Side-chain swaps in a nanobody against a HicA toxin

The target is a bacterial HicA family toxin from a type II toxin-antitoxin system.

Target sequence: MGDEYLLARMMRSKAGWGQADLERLYLSFGFDKREGGKHSVYVHPADPRQLRATVARHTSLPTGYVQTAIRLIRLLKEIQSESDP

Starting nanobody, numbered sequentially along the chain: QWQLVESGGGLVQAGGSLRLSCTASGFTISIDPMGWYRQTAGNEREWVAMIYPRGNTIYADSVKGRFTISRDNAKNTVYLQMNSLKPEDTAVYYCTANERLGGYRYKQYWGQGTPVTVSS

Co-folded model of the target and the binder:
């Protein structure tokens, strides 16, 4: 199941999160992790073109990474909640 | 129970065309998203194309305009028409199906792969 509690915490405050937090969030929503050099890559099979993110391996990330995760999870929910759009 | 069998791979010269087929058994292809991935030696599998139950399609930028995914529901078969092939398209091509598991997760099923070699 997606980690809705973690998502809600990130939506309330986007600062202070690291790669491990985003990994936990992405994996909980069914994203697959891919190997990368200095980055981790997360891709969701529901839409491999749009549902993908690259995350730097740092313990604290700029808020843009959290904003991207929120946007991608929202898009994922739209894809799955629509009756065959 | 769900099985996917690819065919149609082979050796082709650059600029040529090839059509891959993927026949499904144990499920009906029109109900689940179907796709193609490819893999070169030493690298992770790369997504190529997807077709959704409603018939809409999406493509990786590297193949857009050259590759076309389609299906024949009567034959329970998905196709990948590959035109204007380049040596960089050399890979093992895999057919996939995406079974919805509930929540936001899918289980991906994979065929055995069909090798494609594009000679320069």
């Amino acid at each position: 199941m997606g980690d809705e509690y973690l998502l809600a915490r990130m939506m309330r405050s986007k600062a202070g999160w690291g790669q491990a937090d985003l990994e936990r969030l992405y994996l909980s929503f069914g994203f697959d992790k891919r190997e990368g050099g200095k980055h981790s890559v997360y891709v969701h099979p529901a839409d491999p073109r749009q549902l993908r993110a690259t995350v730097a391996r740092h313990t604290s990330l700029p808020t843009g990474y959290v904003q991207t995760a929120i946007r991608l999870i929202r898009l994922l929910k739209e894809i799955q909640s629509e009756s065959d759009p | 129970q769900w099985q996917l069998v690819e065919s149609g791979g082979g050796l082709v010269q650059a600029g040529g065309s090839l059509r891959l087929s993927c026949t499904a058994s144990g499920f009906t292809i029109s109900i689940d998203p179907m796709g193609w991935y490819r893999q070169t030696a030493g690298n992770e599998r790369e997504w190529v194309a997807m077709i959704y139950p409603r018939g809409n399609t999406i493509y990786a930028d590297s193949v857009k305009g050259r590759f076309t995914i389609s299906r024949d529901n009567a034959k329970n078969t998905v196709y990948l028409q590959m035109n204007s092939l380049k040596p960089e398209d050399t890979a093992v091509y895999y057919c996939t199906a995406n079974e919805r598991l509930g929540g936001y997760r899918y289980k991906q099923y994979w065929g055995q792969g069909t090798p494609v070699t594009v000679s320069s």

Every structure here is generated by a model, and every effect on binding is computed from those structures rather than measured.

What happens when the binder's Tyr52, in CDR2, is changed to Phe?

Prediction: The mutant comes out behind the starting design. Tyr52 rests against the target's Ala46 and hydrogen-bonds to its backbone. Phe lacks the hydroxyl, which may explain the loss, but the mutant has no reliable modelled position to confirm this.

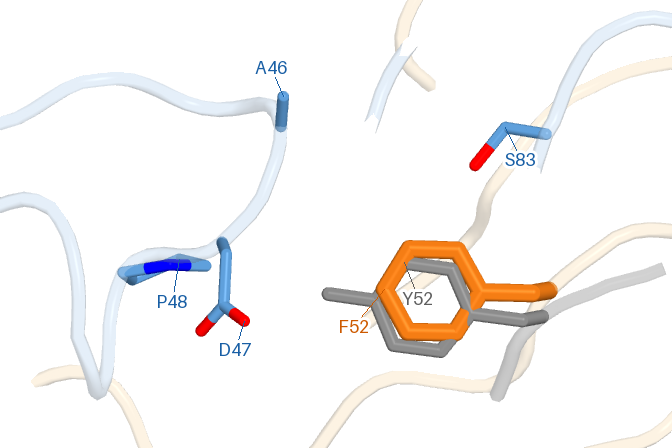
Tyr52 to Phe near target Ala46 and Pro48, with the old side chain gray, the new one orange and target residues blue. In every panel, a dashed line is a polar contact in that particular model; the text counts only contacts that most of the models share.

How does swapping Arg54 to Asp, also in CDR2, affect binding?

Prediction: It is expected to be very damaging. Arg54 hydrogen-bonds to the backbone of target Asp84. The mutant cannot be placed with confidence, but a negative charge plausibly suits the target's acidic tail poorly.

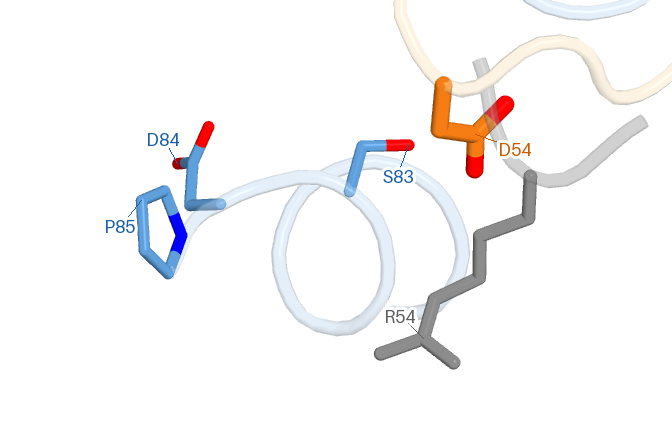
Arg54 to Asp beside target Ser83, Asp84 and Pro85.

What about Pro33 to Ile, in CDR1?

Prediction: This mutant is predicted to bind better and becomes the best design so far. Pro33 has no consistent partner, whereas Ile reaches target Ala46, probably adding useful nonpolar contact. Binder Ile31 now meets target Pro85, and binder Tyr52 meets Ile79 and Ser83, although framework Glu44 leaves target Arg34.

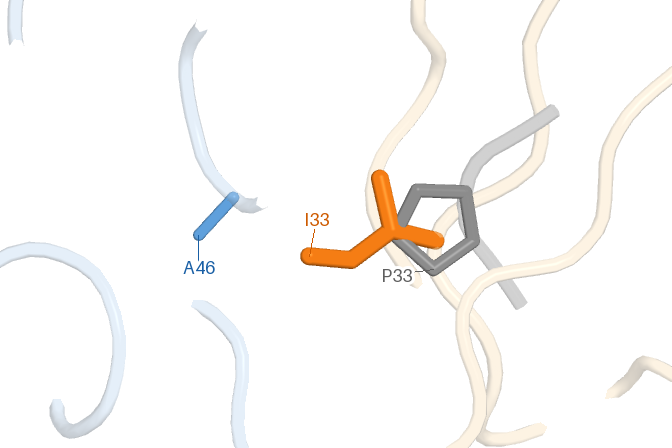
Pro33 to Ile beside target Ala46.

With Ile33 carried forward, what comes of Asn98 to Tyr plus Tyr104 to Asn, both in CDR3?

Prediction: The pair falls far behind. Asn98 hydrogen-bonds to the backbone of target Pro45. Tyr104 lies against the target's helical residues Phe29, Leu76, Lys77 and Gln80, while its backbone bonds to His44. No dependable complex emerges for the mutant, and neither swap can be blamed alone.

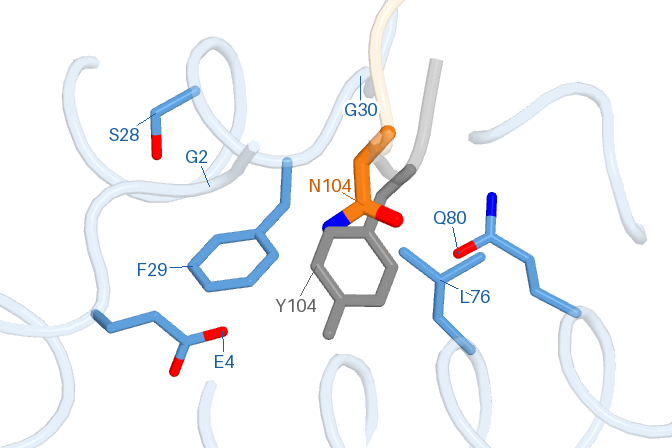
Tyr104 to Asn, one of the two swaps, near target Phe29, Leu76 and Gln80.

How does the framework swap Ile58 to His fare?

Prediction: It is predicted to bind worse. Ile58 touches Asp47 and Arg49 in a target loop, and the flatter, more polar His makes no lasting contact, suggesting a poorer fit. Binder Asn98 also loses its bond to target Pro45, though binder Met50 gains contact with Ala46.

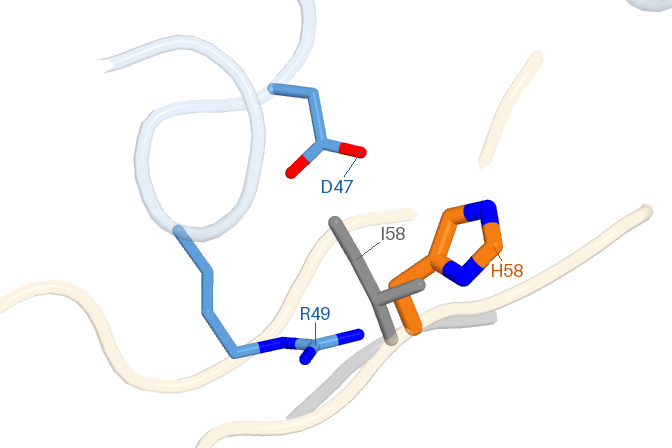
Ile58 to His beside target Asp47 and Arg49.

What does Tyr104 to Leu do in CDR3?

Prediction: Leu comes out behind. It remains against target Phe29, Leu76, Lys77 and Gln80, and its backbone bonds to Gln80 as well as His44. Binder Tyr52 loses touch with target Ser83, but the contacts do not clearly explain the decline.

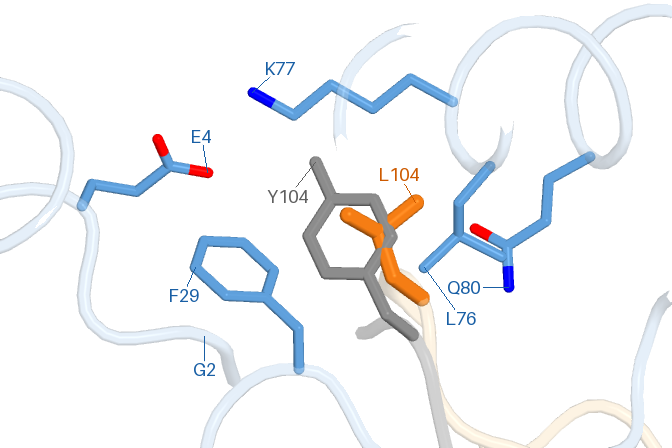
Tyr104 to Leu among target Phe29, Leu76, Lys77 and Gln80.

And if Tyr106, further along CDR3, becomes Ala?

Prediction: Modelled binding is far worse. Tyr106 lies against target His44, Ala46 and Gln80 and hydrogen-bonds to Gln80, while Ala only grazes Pro45. Binder Arg100 also loses its bond to Gln80, and binder Tyr52 its contact with Ser83, so the ring may support its neighbours too.

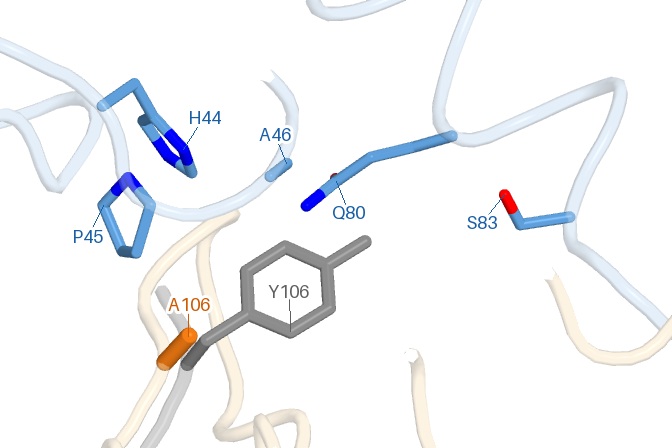
Tyr106 to Ala near target His44, Pro45, Ala46 and Gln80.

What is the effect of Asn98 to Arg together with Tyr104 to Thr?

Prediction: These CDR3 swaps are predicted to be very damaging together. Without a trustworthy model of the complex, the fate of the bond to target Pro45 and the contacts around Phe29 is unknown. This mutant alone cannot separate the two effects.

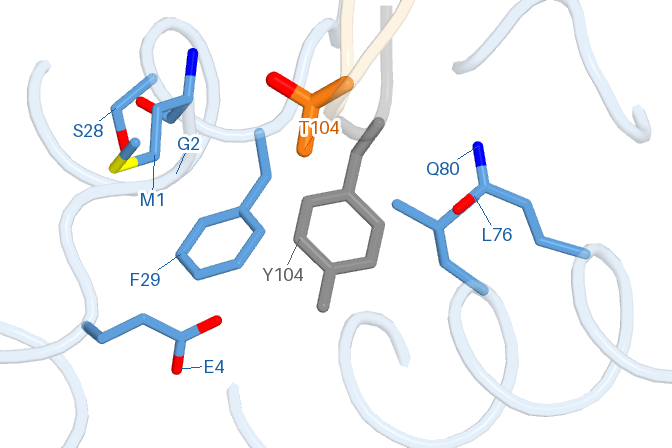
Tyr104 to Thr, with the mutant laid onto the earlier design's pose, near target Phe29, Leu76 and Gln80.

How do Tyr104 to Phe and Tyr106 to Trp perform as a pair?

Prediction: They come out behind. Both new rings keep the old partners, and Trp still hydrogen-bonds to target Gln80. The losses lie elsewhere, between binder Tyr52 and target Ser83 and in the bond from binder Arg100 to Gln80. The changed ring shapes may disturb their surroundings.

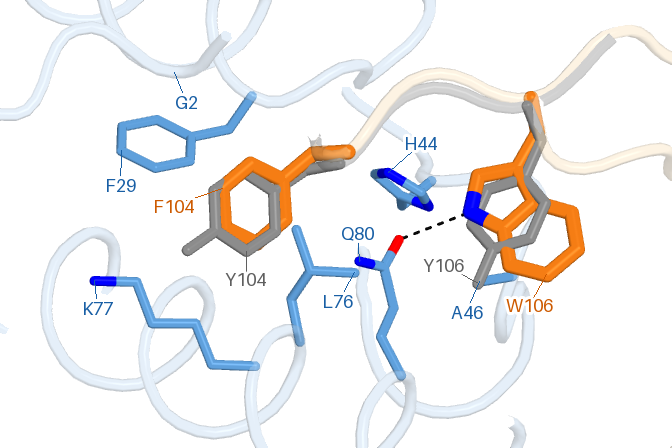
Tyr104 to Phe and Tyr106 to Trp near target Phe29, His44, Ala46 and Gln80.

What follows from Tyr104 to Ile with Gln108 to Met, again in CDR3?

Prediction: The mutant is predicted to bind far worse. Tyr104 has broad contact with the target's helices, while Gln108 only brushes target Pro45. The mutant's placement is too uncertain to show which swap matters, or why.

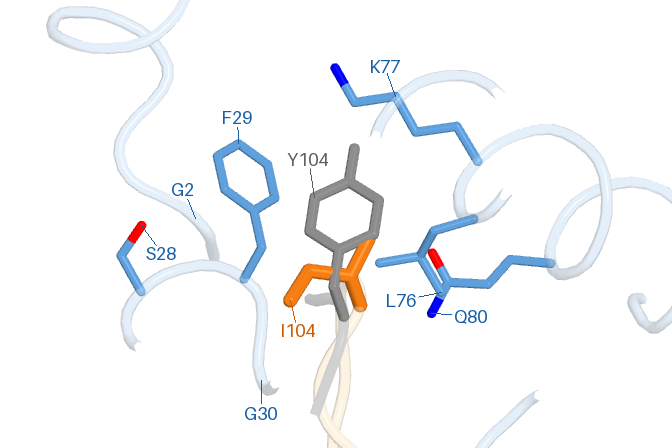
Tyr104 to Ile, one of the two swaps, near target Phe29, Leu76, Lys77 and Gln80.

What does Tyr104 to Thr do by itself?

Prediction: The swap is predicted to be advantageous, and Thr104 joins Ile33 in the best design so far. Thr gives up target Lys77 and Gln80 but keeps Phe29, Leu76 and the backbone bond to His44. It adds a hydrogen bond to the Phe29 backbone, which its short, hydroxyl-bearing side chain seems well placed to make. Binder Pro53 also gains contact with target Pro85. The result points to Arg98 as the liability in the earlier pairing with Thr104.

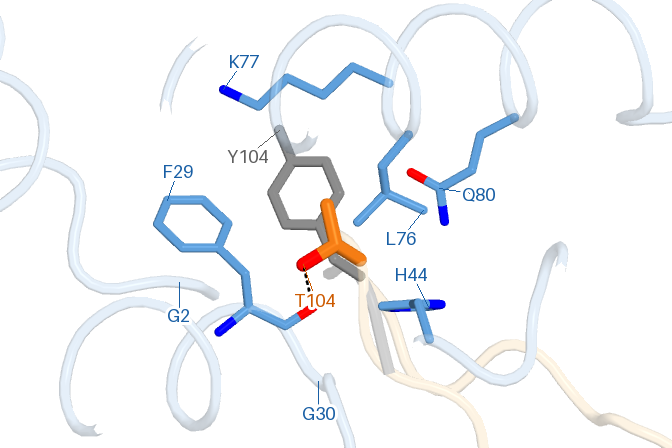
Tyr104 to Thr near target Phe29, His44 and Leu76.

On this background, what happens with Tyr106 to Phe?

Prediction: It comes out far behind. The ring still meets target His44 and Ala46, but without the hydroxyl the bond to Gln80 disappears. Binder Tyr52 and Arg54 also lose contact with target Ser83, and binder Pro53 with Pro85. An aromatic ring alone appears insufficient here.

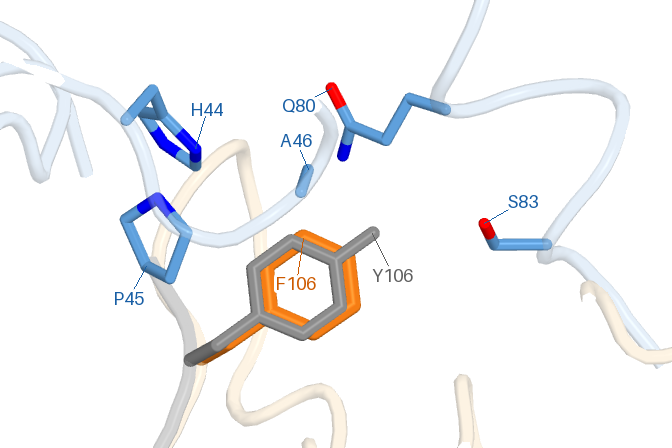
Tyr106 to Phe near target His44, Ala46 and Gln80.

How does Pro53 to Val, in CDR2, compare?

Prediction: It is predicted to be tolerated, finishing about level, and is not carried forward. Pro53 rests on target Pro85, whereas Val only skims Ser83. Binder Ile31 loses Pro85 and binder Thr104 gains target Gln80, so the changes may roughly cancel.

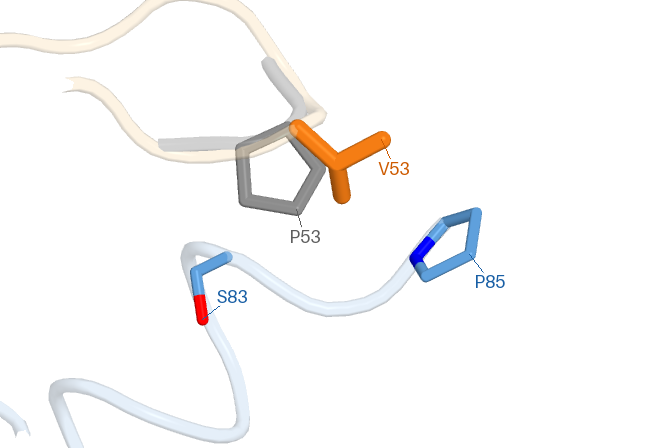
Pro53 to Val beside target Ser83 and Pro85.

What if Arg100, in CDR3, is swapped to Ser?

Prediction: Binding is expected to be far worse. Arg100 lies along target Gln80, hydrogen-bonds to it and forms a salt bridge with Asp84. Short, uncharged Ser holds no persistent contact, and binder Pro53 parts from target Pro85.

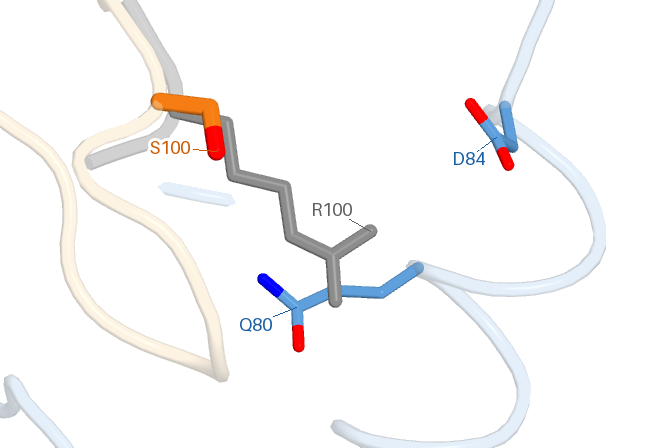
Arg100 to Ser beside target Gln80 and Asp84.

And Arg100 to Gln?

Prediction: This too falls far behind. Gln is longer than Ser, yet makes only glancing contact with target Gln80 and Asp84, while binder Pro53 shifts from target Pro85 to Ser83. Both mutants suggest that polarity cannot replace the reach and positive charge of Arg.

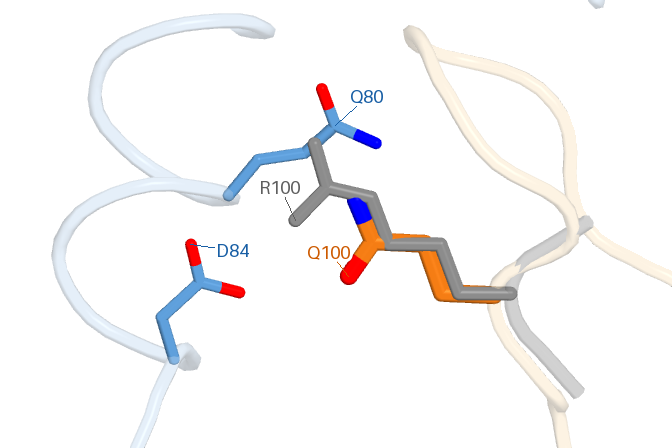
Arg100 to Gln beside target Gln80 and Asp84.

What comes of combining Ile31 to Asn, in CDR1, with Pro53 to Val?

Prediction: The pair comes out ahead, and both swaps enter the best design so far. Both old residues touch target Pro85. Asn31 now just brushes target Asp84, while Val53 sits against Asp84 and forms a backbone-to-backbone hydrogen bond with Ser83. Unlike Pro, Val has a backbone NH to donate, which may allow this pairing.

Binder Arg54 also pairs its backbone with Ser83 and meets Pro85, and binder Ile33 reaches Asp84. In exchange, Asp84 loses its backbone bond to Arg54 and its salt bridge with binder Arg100. Since Val53 alone is neutral, the gain seems to need Asn31, either by itself or by helping the target's tail settle against CDR2.

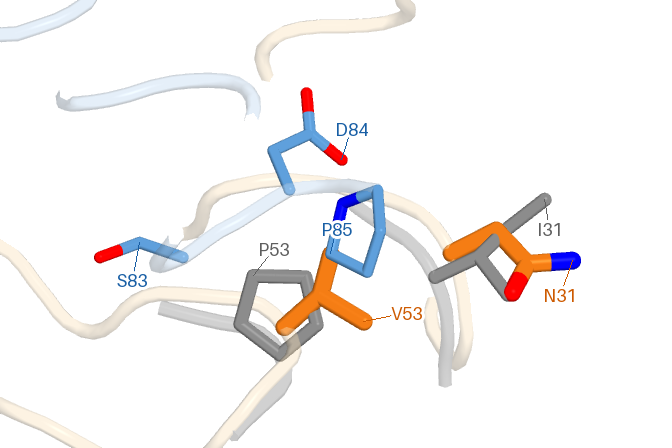
Pro53 to Val and Ile31 to Asn near target Ser83, Asp84 and Pro85.

What does changing Ile33 back to Pro do in this setting?

Prediction: The swap is predicted to be very damaging. Pro keeps the contact with target Asp84 but loses Ala46, and binder Asn98 loses its bond to target Pro45. This agrees with the earlier swap in the opposite direction, and suggests that reaching Ala46 matters.

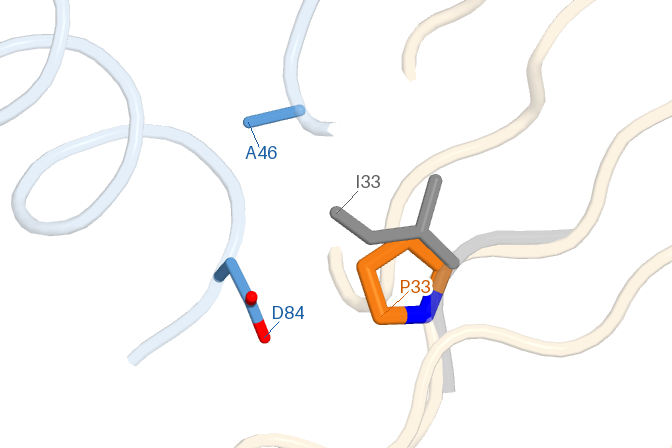
Ile33 to Pro beside target Ala46 and Asp84.

The best design overall carries Ile31 to Asn, Pro33 to Ile, Pro53 to Val and Tyr104 to Thr. It is predicted to bind far better than the start, with a confidently modelled interface.

Final sequence: QWQLVESGGGLVQAGGSLRLSCTASGFTISNDIMGWYRQTAGNEREWVAMIYVRGNTIYADSVKGRFTISRDNAKNTVYLQMNSLKPEDTAVYYCTANERLGGTRYKQYWGQGTPVTVSS

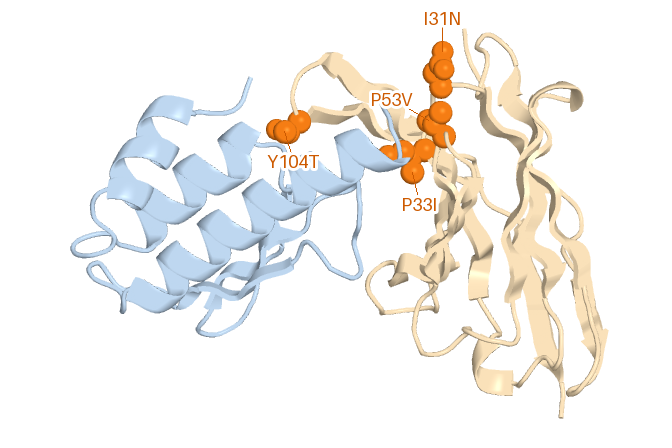
The whole final complex, with the target pale blue, the binder pale orange and side chains that differ from the start as orange spheres.

The predictions favor a binder that engages three parts of this target. At the target loop from His44 to Arg49, they favor nonpolar Ile at binder positions 33 and 58, with Tyr52 and Asn98 hydrogen-bonding to the loop's backbone. Binder Trp47 and Met50 also cover this loop, though neither is varied.

At the target's helices, they favor a small hydroxyl-bearing Thr104 against target Phe29, with binder Tyr106 and the long Arg100 bonding to target Gln80. Along the acidic tail, they favor binder Arg54, and Asn31 together with Val53, whose backbone pairs with target Ser83.

They argue against removing the hydroxyl at binder position 52 or 106, and against Pro at 33, Asp at 54, His at 58, Arg at 98, shorter neutral side chains at 100 and Leu at 104.